The target is a bacterial FHA domain-containing protein: MGMDTVQTMPMVMETPNITKKEDNSMLNDEKKELLRSVIPKAVLKAVTSEAKHSILKRFFGQDIIPIYSYPFKIGREARIEHFDDKIIIQERHGLSGYEPNNNVYLLDNGNFLQISREHCTILNNDDNEYMLQDRRSSCGTLINQIKVGDPDKDSTSILKDGDIITLGSENSKYEFKFILLDTTEL

The starting design was a 63-residue minibinder: MTPEETIAALEELLENGTPDERHFGRRNLARARRRVARGEEPMSPDQLDDLKVELLRKAAREA

Co-folded model of the target and the binder:
């Protein structure tokens, strides 16, 4: 999957007398790949308590979801059901022959399911232009409280640094801030 | 659930539900009706599972 990314950031200074050009080229490629594996270009930061509790695997102890690859698919963990005011965690075994494919699976244990198993996708195209696409979620997706698209169609909206993504209706408390980690912004 | 039962359930959520249930009904009902009119399933399997969960919650609340 490597991204063909032109490095626009200042490079770390290397020694001026490197004598193996081919080895330097391979090492530089290795450095770029290592940085991509450690430093995501963007993250989602949980804003609300509900969003914080939806994150099953924290990033360095933070309520943050790192985004390392695109398209980045977001959806609900499907093993939670509610019955008679109890939460029953049950393995979803393809009752309909259907298996969602997400990069992150969020826990929705609220009183009303706001997050769909296939909820939305974050796209990065055209030199880091970011977009959010609603995957025909049952309750919708909002950016800054504005609906993303139409439930009958896949719809996209521009996603900007600092935008608040809501998974669900305007009543949903699953709010995440989209944050770019581009050093030119610091 | 039959297609007719699904439509009726969405209508029930829209008419008699909590604000969240009304939103769910409103968002999904028009598409479900169009699909049934075309002889298609009213909701995807994932959406139908969500509907079933919310119907169980509603029933528990009303008992």
């Amino acid at each position: 999957m490597g991204m063909d990314t032109v490095q626009t950031m200042p490079m770390v200074m290397e020694t001026p007398n490197i004598t193996k050009k081919e080895d330097n080229s391979m090492l530089n490629d290795e450095k770029k790949e290592l940085l991509r594996s450690v430093i995501p270009k963007a993250v989602l930061k949980a804003v609300t308590s509900e969003a914080k509790h939806s994150i099953l695997k924290r990033f360095f102890g933070q309520d943050i979801i790192p985004i390392y690859s695109y398209p980045f698919k977001i959806g609900r963990e499907a093993r939670i059901e509610h019955f008679d005011d109890k939460i029953i965690i049950q393995e979803r075994h393809g009752l309909s022959g259907y298996e969602p494919n997400n990069n992150v699976y969020l826990l929705d244990n609220g009183n009303f399911l706001q997050i769909s198993r296939e909820h939305c996708t974050i796209l990065n195209n055209d030199d880091n232009e970011y977009m959010l696409q609603d995957r025909r979620s049952s309750c919708g997706t909002l950016i800054n409280q504005i609906k993303v698209g139409d439930p009958d169609k896949d719809s996209t909206s521009i996603l900007k640094d600092g935008d608040i993504i809501t998974l669900g209706s305007e009543n949903s408390k699953y709010e995440f801030k989209f944050i770019l980690l581009d050093t030119t912004e610091l | 659930m039959t297609p007719e039962e699904t439509i009726a359930a969405l209508e029930e959520l829209l008419e008699n539900g909590t604000p969240d249930e009304r939103h769910f009904g409103r968002r999904n009902l028009a598409r479900a009706r169009r699909r049934v009119a075309r002889g298609e399933e009213p909701m995807s399997p994932d959406q139908l599972d969500d509907l079933k969960v919310e119907l169980l919650r509603k029933a528990a609340r009303e008992a």

The site was built mostly from target loops. It offered hydrophobic side chains at Phe112 and Leu113, accessible backbone from Arg136 to Cys139, and charges at Arg76, Arg117 and Asp134. The binder met it with its second and third helices. Below, residues numbered up to 63 are the binder's, and all higher numbers are the target's.

All structures and binding effects here were predicted by computer, not measured in a laboratory. Each candidate was made from the best design so far, called the template, and compared with it.

## Candidate 1: Asp20Ser

Asp20, in helix 2, rested against the target's Phe112 and hydrogen-bonded to Gln114. Swapping it for serine was predicted to destabilize the complex severely. No reliable pose emerged, but serine may have lacked the necessary reach or charge.

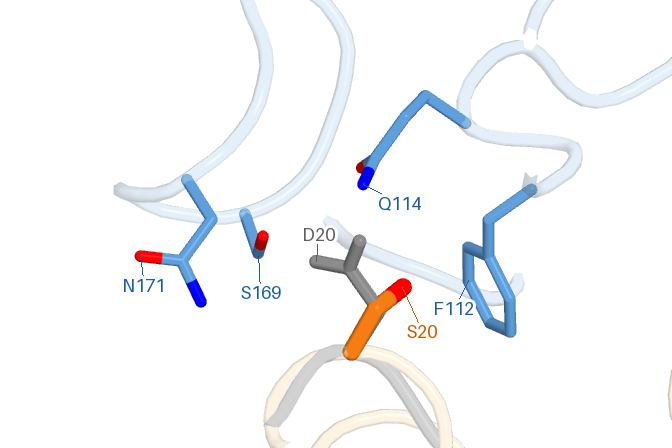
Asp20Ser laid onto the template's pose, with the old side chain gray, the new one orange, and target residues Phe112, Gln114, Ser169 and Asn171 blue. Only one of the repeated predictions is pictured each time, with dashes for its possible hydrogen bonds; the text goes by what most predictions agree on, which may be fewer bonds.

## Candidate 2: Thr6Ile

Thr6, in helix 1, had no lasting contact with the target. Isoleucine was predicted to be helpful, and this candidate became the template. It made no steady contact either, so the interface did not explain the gain. Isoleucine may simply suit the helix better.

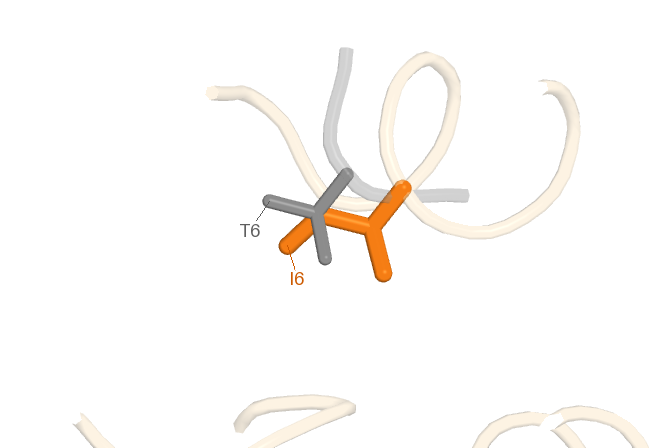
Thr6Ile, with no target residue near enough to draw.

## Candidate 3: Gln47Ala

Gln47, in helix 3, hydrogen-bonded to the backbone of Arg136. With alanine, the modelled interface improved, and the swap was kept. Ala47 only grazed Ser138, but the binder's Arg31 now bonded to the Arg136 backbone, while Asp50 gained contact with Leu113 and lost a bond to Ser138. The smaller residue may have let its neighbors settle.

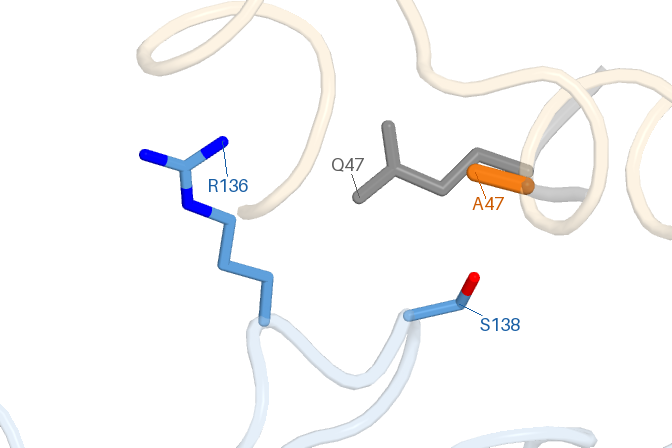
Gln47Ala beside the target's Arg136 and Ser138.

## Candidate 4: Glu21Tyr

Glu21, in helix 2, lay against Phe112. Tyrosine there was predicted to diminish binding sharply. The binder could not be placed with confidence, so crowding by the ring is only a guess.

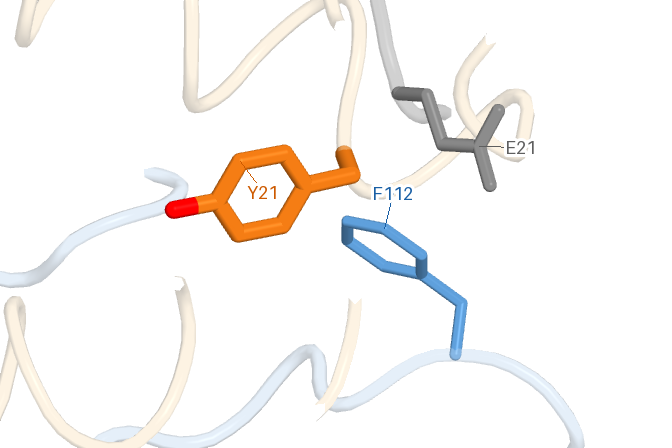
Glu21Tyr laid onto the template's pose, with the target's Phe112.

## Candidate 5: Glu21Trp

The same glutamate beside Phe112 became tryptophan. This swap was predicted to be very harmful. Trp21 still touched Phe112, but Asn28 lost its packing against Ser138 and Arg31 its bond to the Ser137 backbone. Together, the two aromatic swaps suggested that bulky rings fit poorly here.

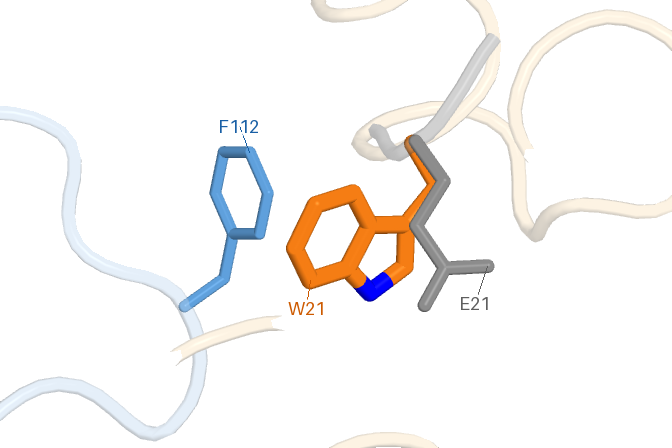
Glu21Trp next to the target's Phe112.

## Candidate 6: Asp20Met, Arg27His, Asp46Phe

Asp20 touched Phe112 and hydrogen-bonded to Gln114 and Asn171. Arg27, in helix 2, formed a salt bridge with Asp134 and bonded to the Ser137 backbone. Asp46, in helix 3, paired with Arg117 and touched Tyr98.

The three swaps were predicted to destabilize the complex greatly, leaving no trustworthy pose. Removing two salt bridges probably hurt, though no single swap could be blamed.

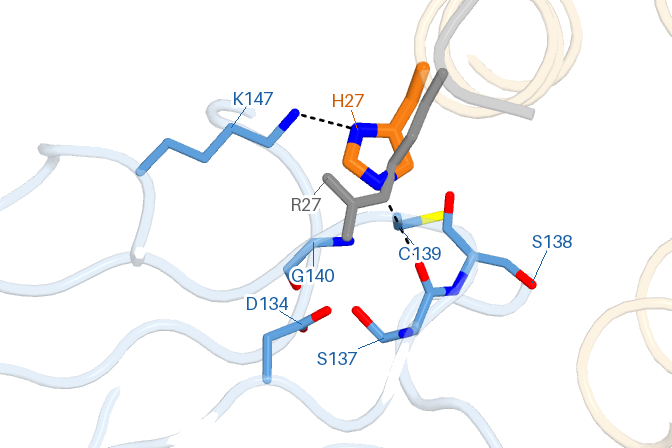
Arg27His with target residues including Asp134, Ser137 and Cys139.

## Candidate 7: Asp20Asn

Asp20, in contact with Phe112, Gln114 and Asn171, became its neutral look-alike, asparagine. The candidate was predicted to bind much more weakly. Asn20 kept all three partners, yet the pose shifted. These contacts did not explain the loss, which hinted that aspartate's charge mattered.

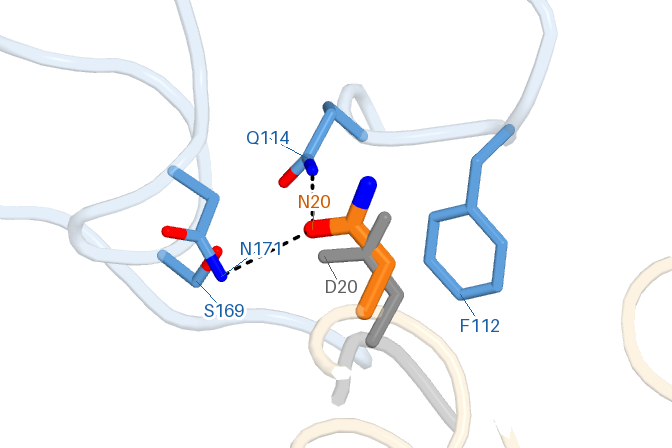
Asp20Asn among the target's Phe112, Gln114, Ser169 and Asn171.

## Candidate 8: Phe24Asp

Phe24, in helix 2, nestled against Phe112 and Ser138. Aspartate was predicted to be highly harmful, and no dependable pose was found. The swap probably removed useful packing and placed a charge where water could not easily reach it.

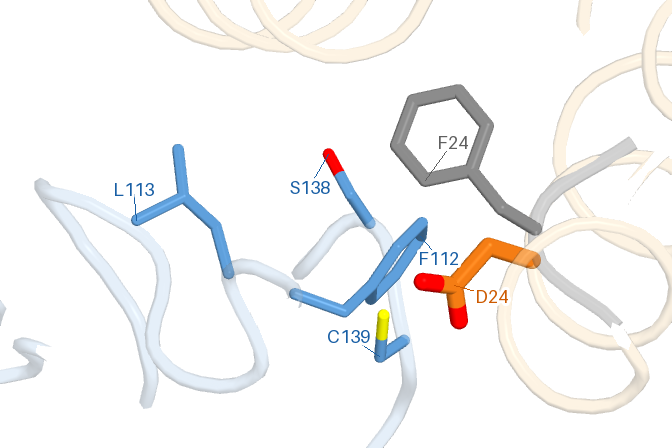
Phe24Asp laid onto the template's pose, with the target's Phe112, Leu113, Ser138 and Cys139.

## Candidate 9: Glu41Gly, Glu54Gln, Ala60Lys

Glu54, in helix 3, touched Phe112 and hydrogen-bonded to the Leu113 backbone. Neither Glu41, in a loop, nor Ala60, in helix 3, had a steady target partner. Together the swaps were predicted to boost binding greatly, and all three entered the template.

Gln54 kept its predecessor's contacts and added packing against Leu113, while Gly41 and Lys60 stayed off the interface. Elsewhere, Phe24 reached Cys139 and Asp20 lost its bond to Gln114. A neutral amide may suit the hydrophobic patch better than an acid, but loop flexibility or overall charge could also have contributed.

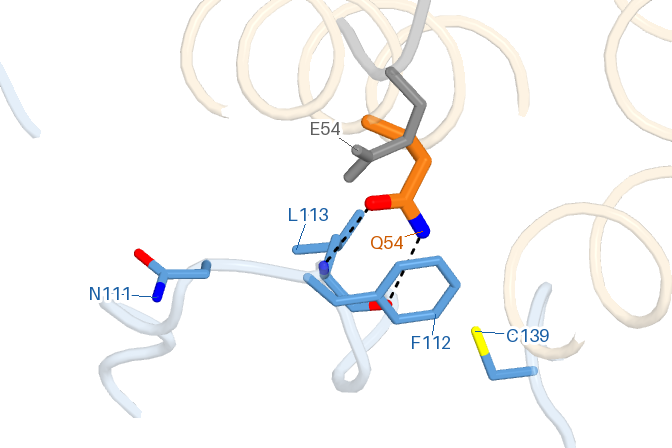
Glu54Gln with the target's Asn111, Phe112, Leu113 and Cys139.

## Candidate 10: Asp20Asn

In the new template, Asp20 leaned on Phe112 and hydrogen-bonded to Asn171. Asparagine was predicted to diminish binding here too, though less steeply. It bonded to both Ser169 and Asn171, so an extra hydrogen bond apparently could not make up for the charge.

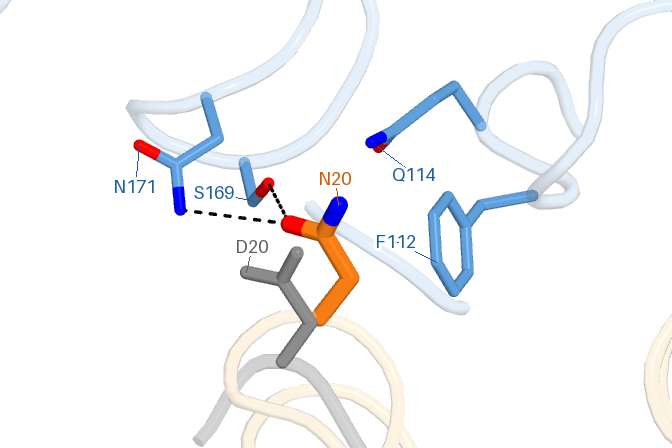
Asp20Asn near the target's Phe112, Gln114, Ser169 and Asn171.

## Candidate 11: Gln54His

Gln54 sat against Phe112 and Leu113, bonding to the latter's backbone. With histidine, the modelled interface deteriorated badly. His54 touched both residues but lost the bond, and the binder's Arg57 and Arg61 lost packing against Gly110 and Asn111. The rigid ring probably could not reproduce glutamine's geometry.

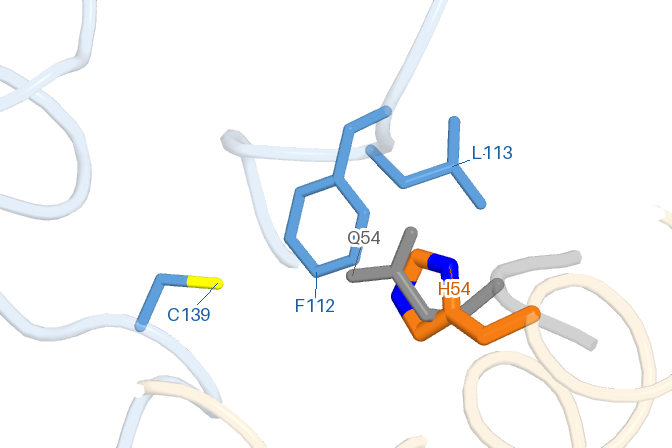
Gln54His beside the target's Phe112, Leu113 and Cys139.

## Candidate 12: Asp20Pro, His23Asp, Asp49Arg

In helix 2, Asp20 hydrogen-bonded to Asn171 and His23 to the Cys139 backbone. Asp49, in helix 3, formed a salt bridge with Arg76 and touched Arg117. The combination was predicted to be harmful.

Pro20 made no hydrogen bond to the target, Asp23 switched to Ser169 and Asn171, and Arg49 gave up the salt bridge while placing a positive charge near Arg117. Repulsion was a plausible cause, though no swap was tested alone.

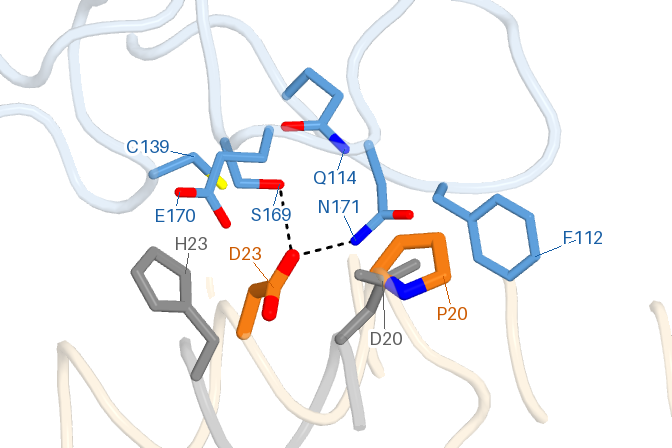
Asp20Pro and His23Asp with target residues including Phe112, Cys139, Ser169 and Asn171.

## Candidate 13: Asp50Tyr

Asp50, in helix 3, paired with Arg76 and hydrogen-bonded to Ser116, Ser138 and the Arg117 backbone. Tyrosine was predicted to destabilize the complex. It bonded instead to the backbone of Leu113 and Gln114 and reached Cys139, which seemingly did not repay the loss of a charged network.

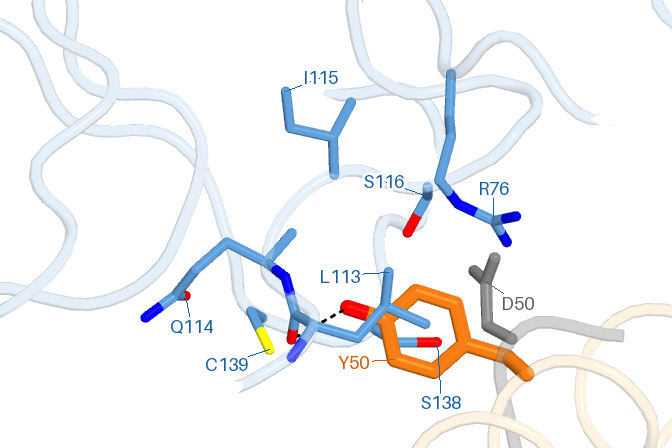
Asp50Tyr with target residues including Arg76, Leu113, Gln114, Ser116 and Ser138.

## Candidate 14: Asp46Leu

Asp46 formed a salt bridge with Arg117 but also lay near the negative Glu118. Leucine was predicted to be harmless but no real help, so the template stayed. Leu46 contacted Tyr98, Pro100, Arg117 and Glu118. Added packing and relief from repulsion may have balanced the lost bridge.

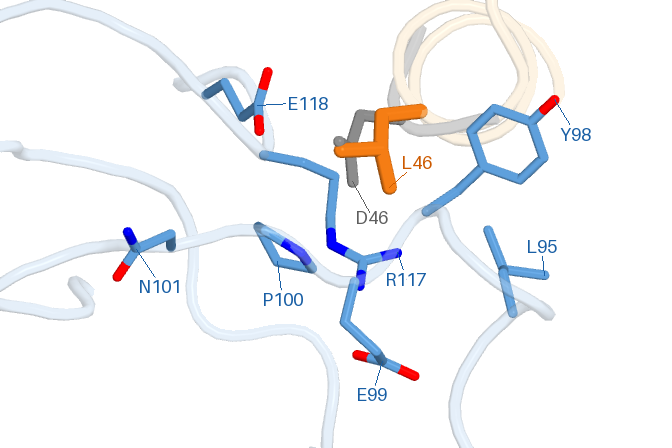
Asp46Leu with target residues including Tyr98, Pro100, Arg117 and Glu118.

## Candidate 15: Gln54Met

Gln54, which touched Phe112 and bonded to the Leu113 backbone, became methionine. This candidate was predicted to bind more weakly. Met54 retained only the packing against Leu113. As with histidine, the missing backbone bond was a likely cause.

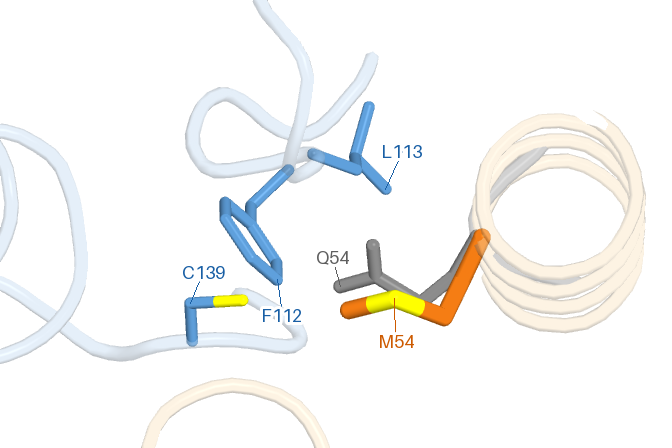
Gln54Met near the target's Phe112, Leu113 and Cys139.

## Candidate 16: Arg31Ile, Pro45Tyr, Arg57Met

Arg31, in helix 2, bonded to the backbone of Arg136 and Ser137. In helix 3, Pro45 had no steady partner, while Arg57 paired with Asp108 and bonded to the backbone there and at Gly110. The modelled interface deteriorated sharply.

Ile31 lay against Pro151 and Asp152, Tyr45 brushed Arg117, and Met57 touched Asn111 and Phe112. Losing the arginines' hold on two loops probably mattered, though the effects could not be separated.

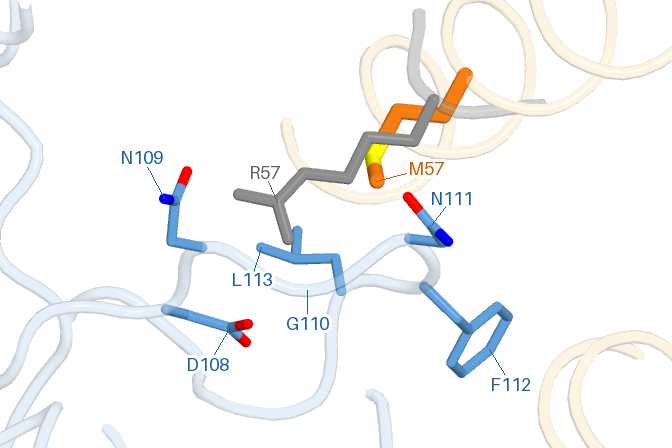
Arg57Met along the target's Asp108 to Leu113.

## Candidate 17: Arg27Tyr

Arg27 paired with Asp134, bonded to the Ser137 backbone and touched Cys139. Tyrosine was predicted to diminish binding. Its ring lay along Ser138, Cys139 and Gly140 but made neither polar link, suggesting that packing alone was a poor substitute.

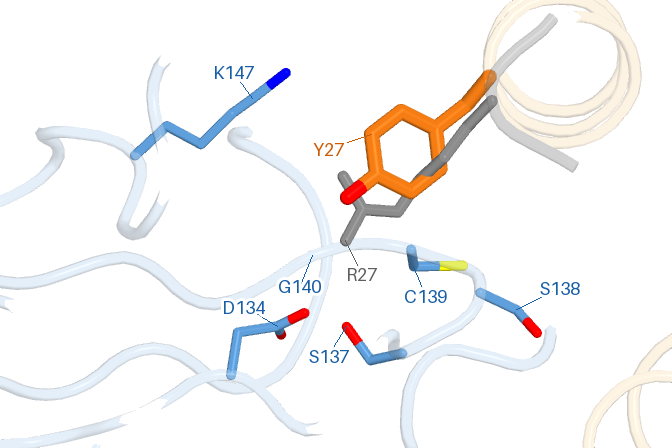
Arg27Tyr with target residues including Asp134 and Ser137 to Gly140.

## The best design and its lessons

Candidate 9 was the overall best, carrying Thr6Ile, Glu41Gly, Gln47Ala, Glu54Gln and Ala60Lys. It had a confidently modelled interface and was predicted to bind far more tightly than the starting design.

Its sequence: MTPEEIIAALEELLENGTPDERHFGRRNLARARRRVARGEGPMSPDALDDLKVQLLRKAKREA

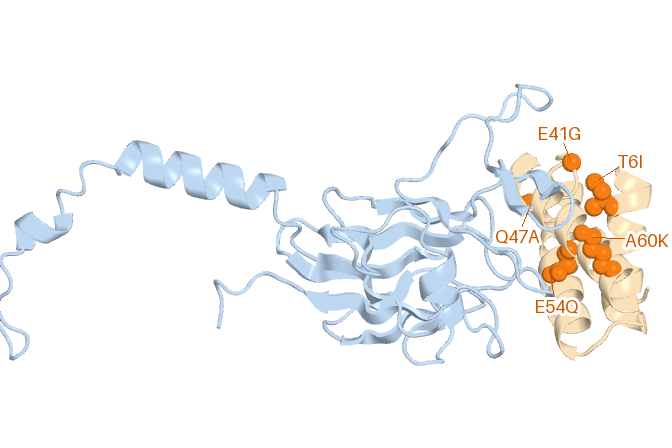
The final complex, with the target pale blue, the binder pale orange, and side chains that differ from the start as orange spheres.

The predictions favor a binder that surrounds the target's Phe112 and Leu113 with well-placed polar groups. On helix 2, that means aspartate at 20, a hydrophobic ring at 24 and arginine at 27, facing Asp134. On helix 3, it means a small residue at 47, aspartate at 50 for Arg76 and the nearby serines, and a side chain such as glutamine at 54 that can bond to the Leu113 backbone. His23, Arg31, Asp49 and Arg57 also look worth keeping, though they were changed only in combinations. Position 46 accepted either aspartate or leucine.

The predictions argue against bulky aromatics at 21, a neutral residue at 20, an acid at 24 and, less certainly, a positive charge near Arg117. At 27, 50 and 54, they favor keeping the specific salt bridges and hydrogen bonds over trading them for packing.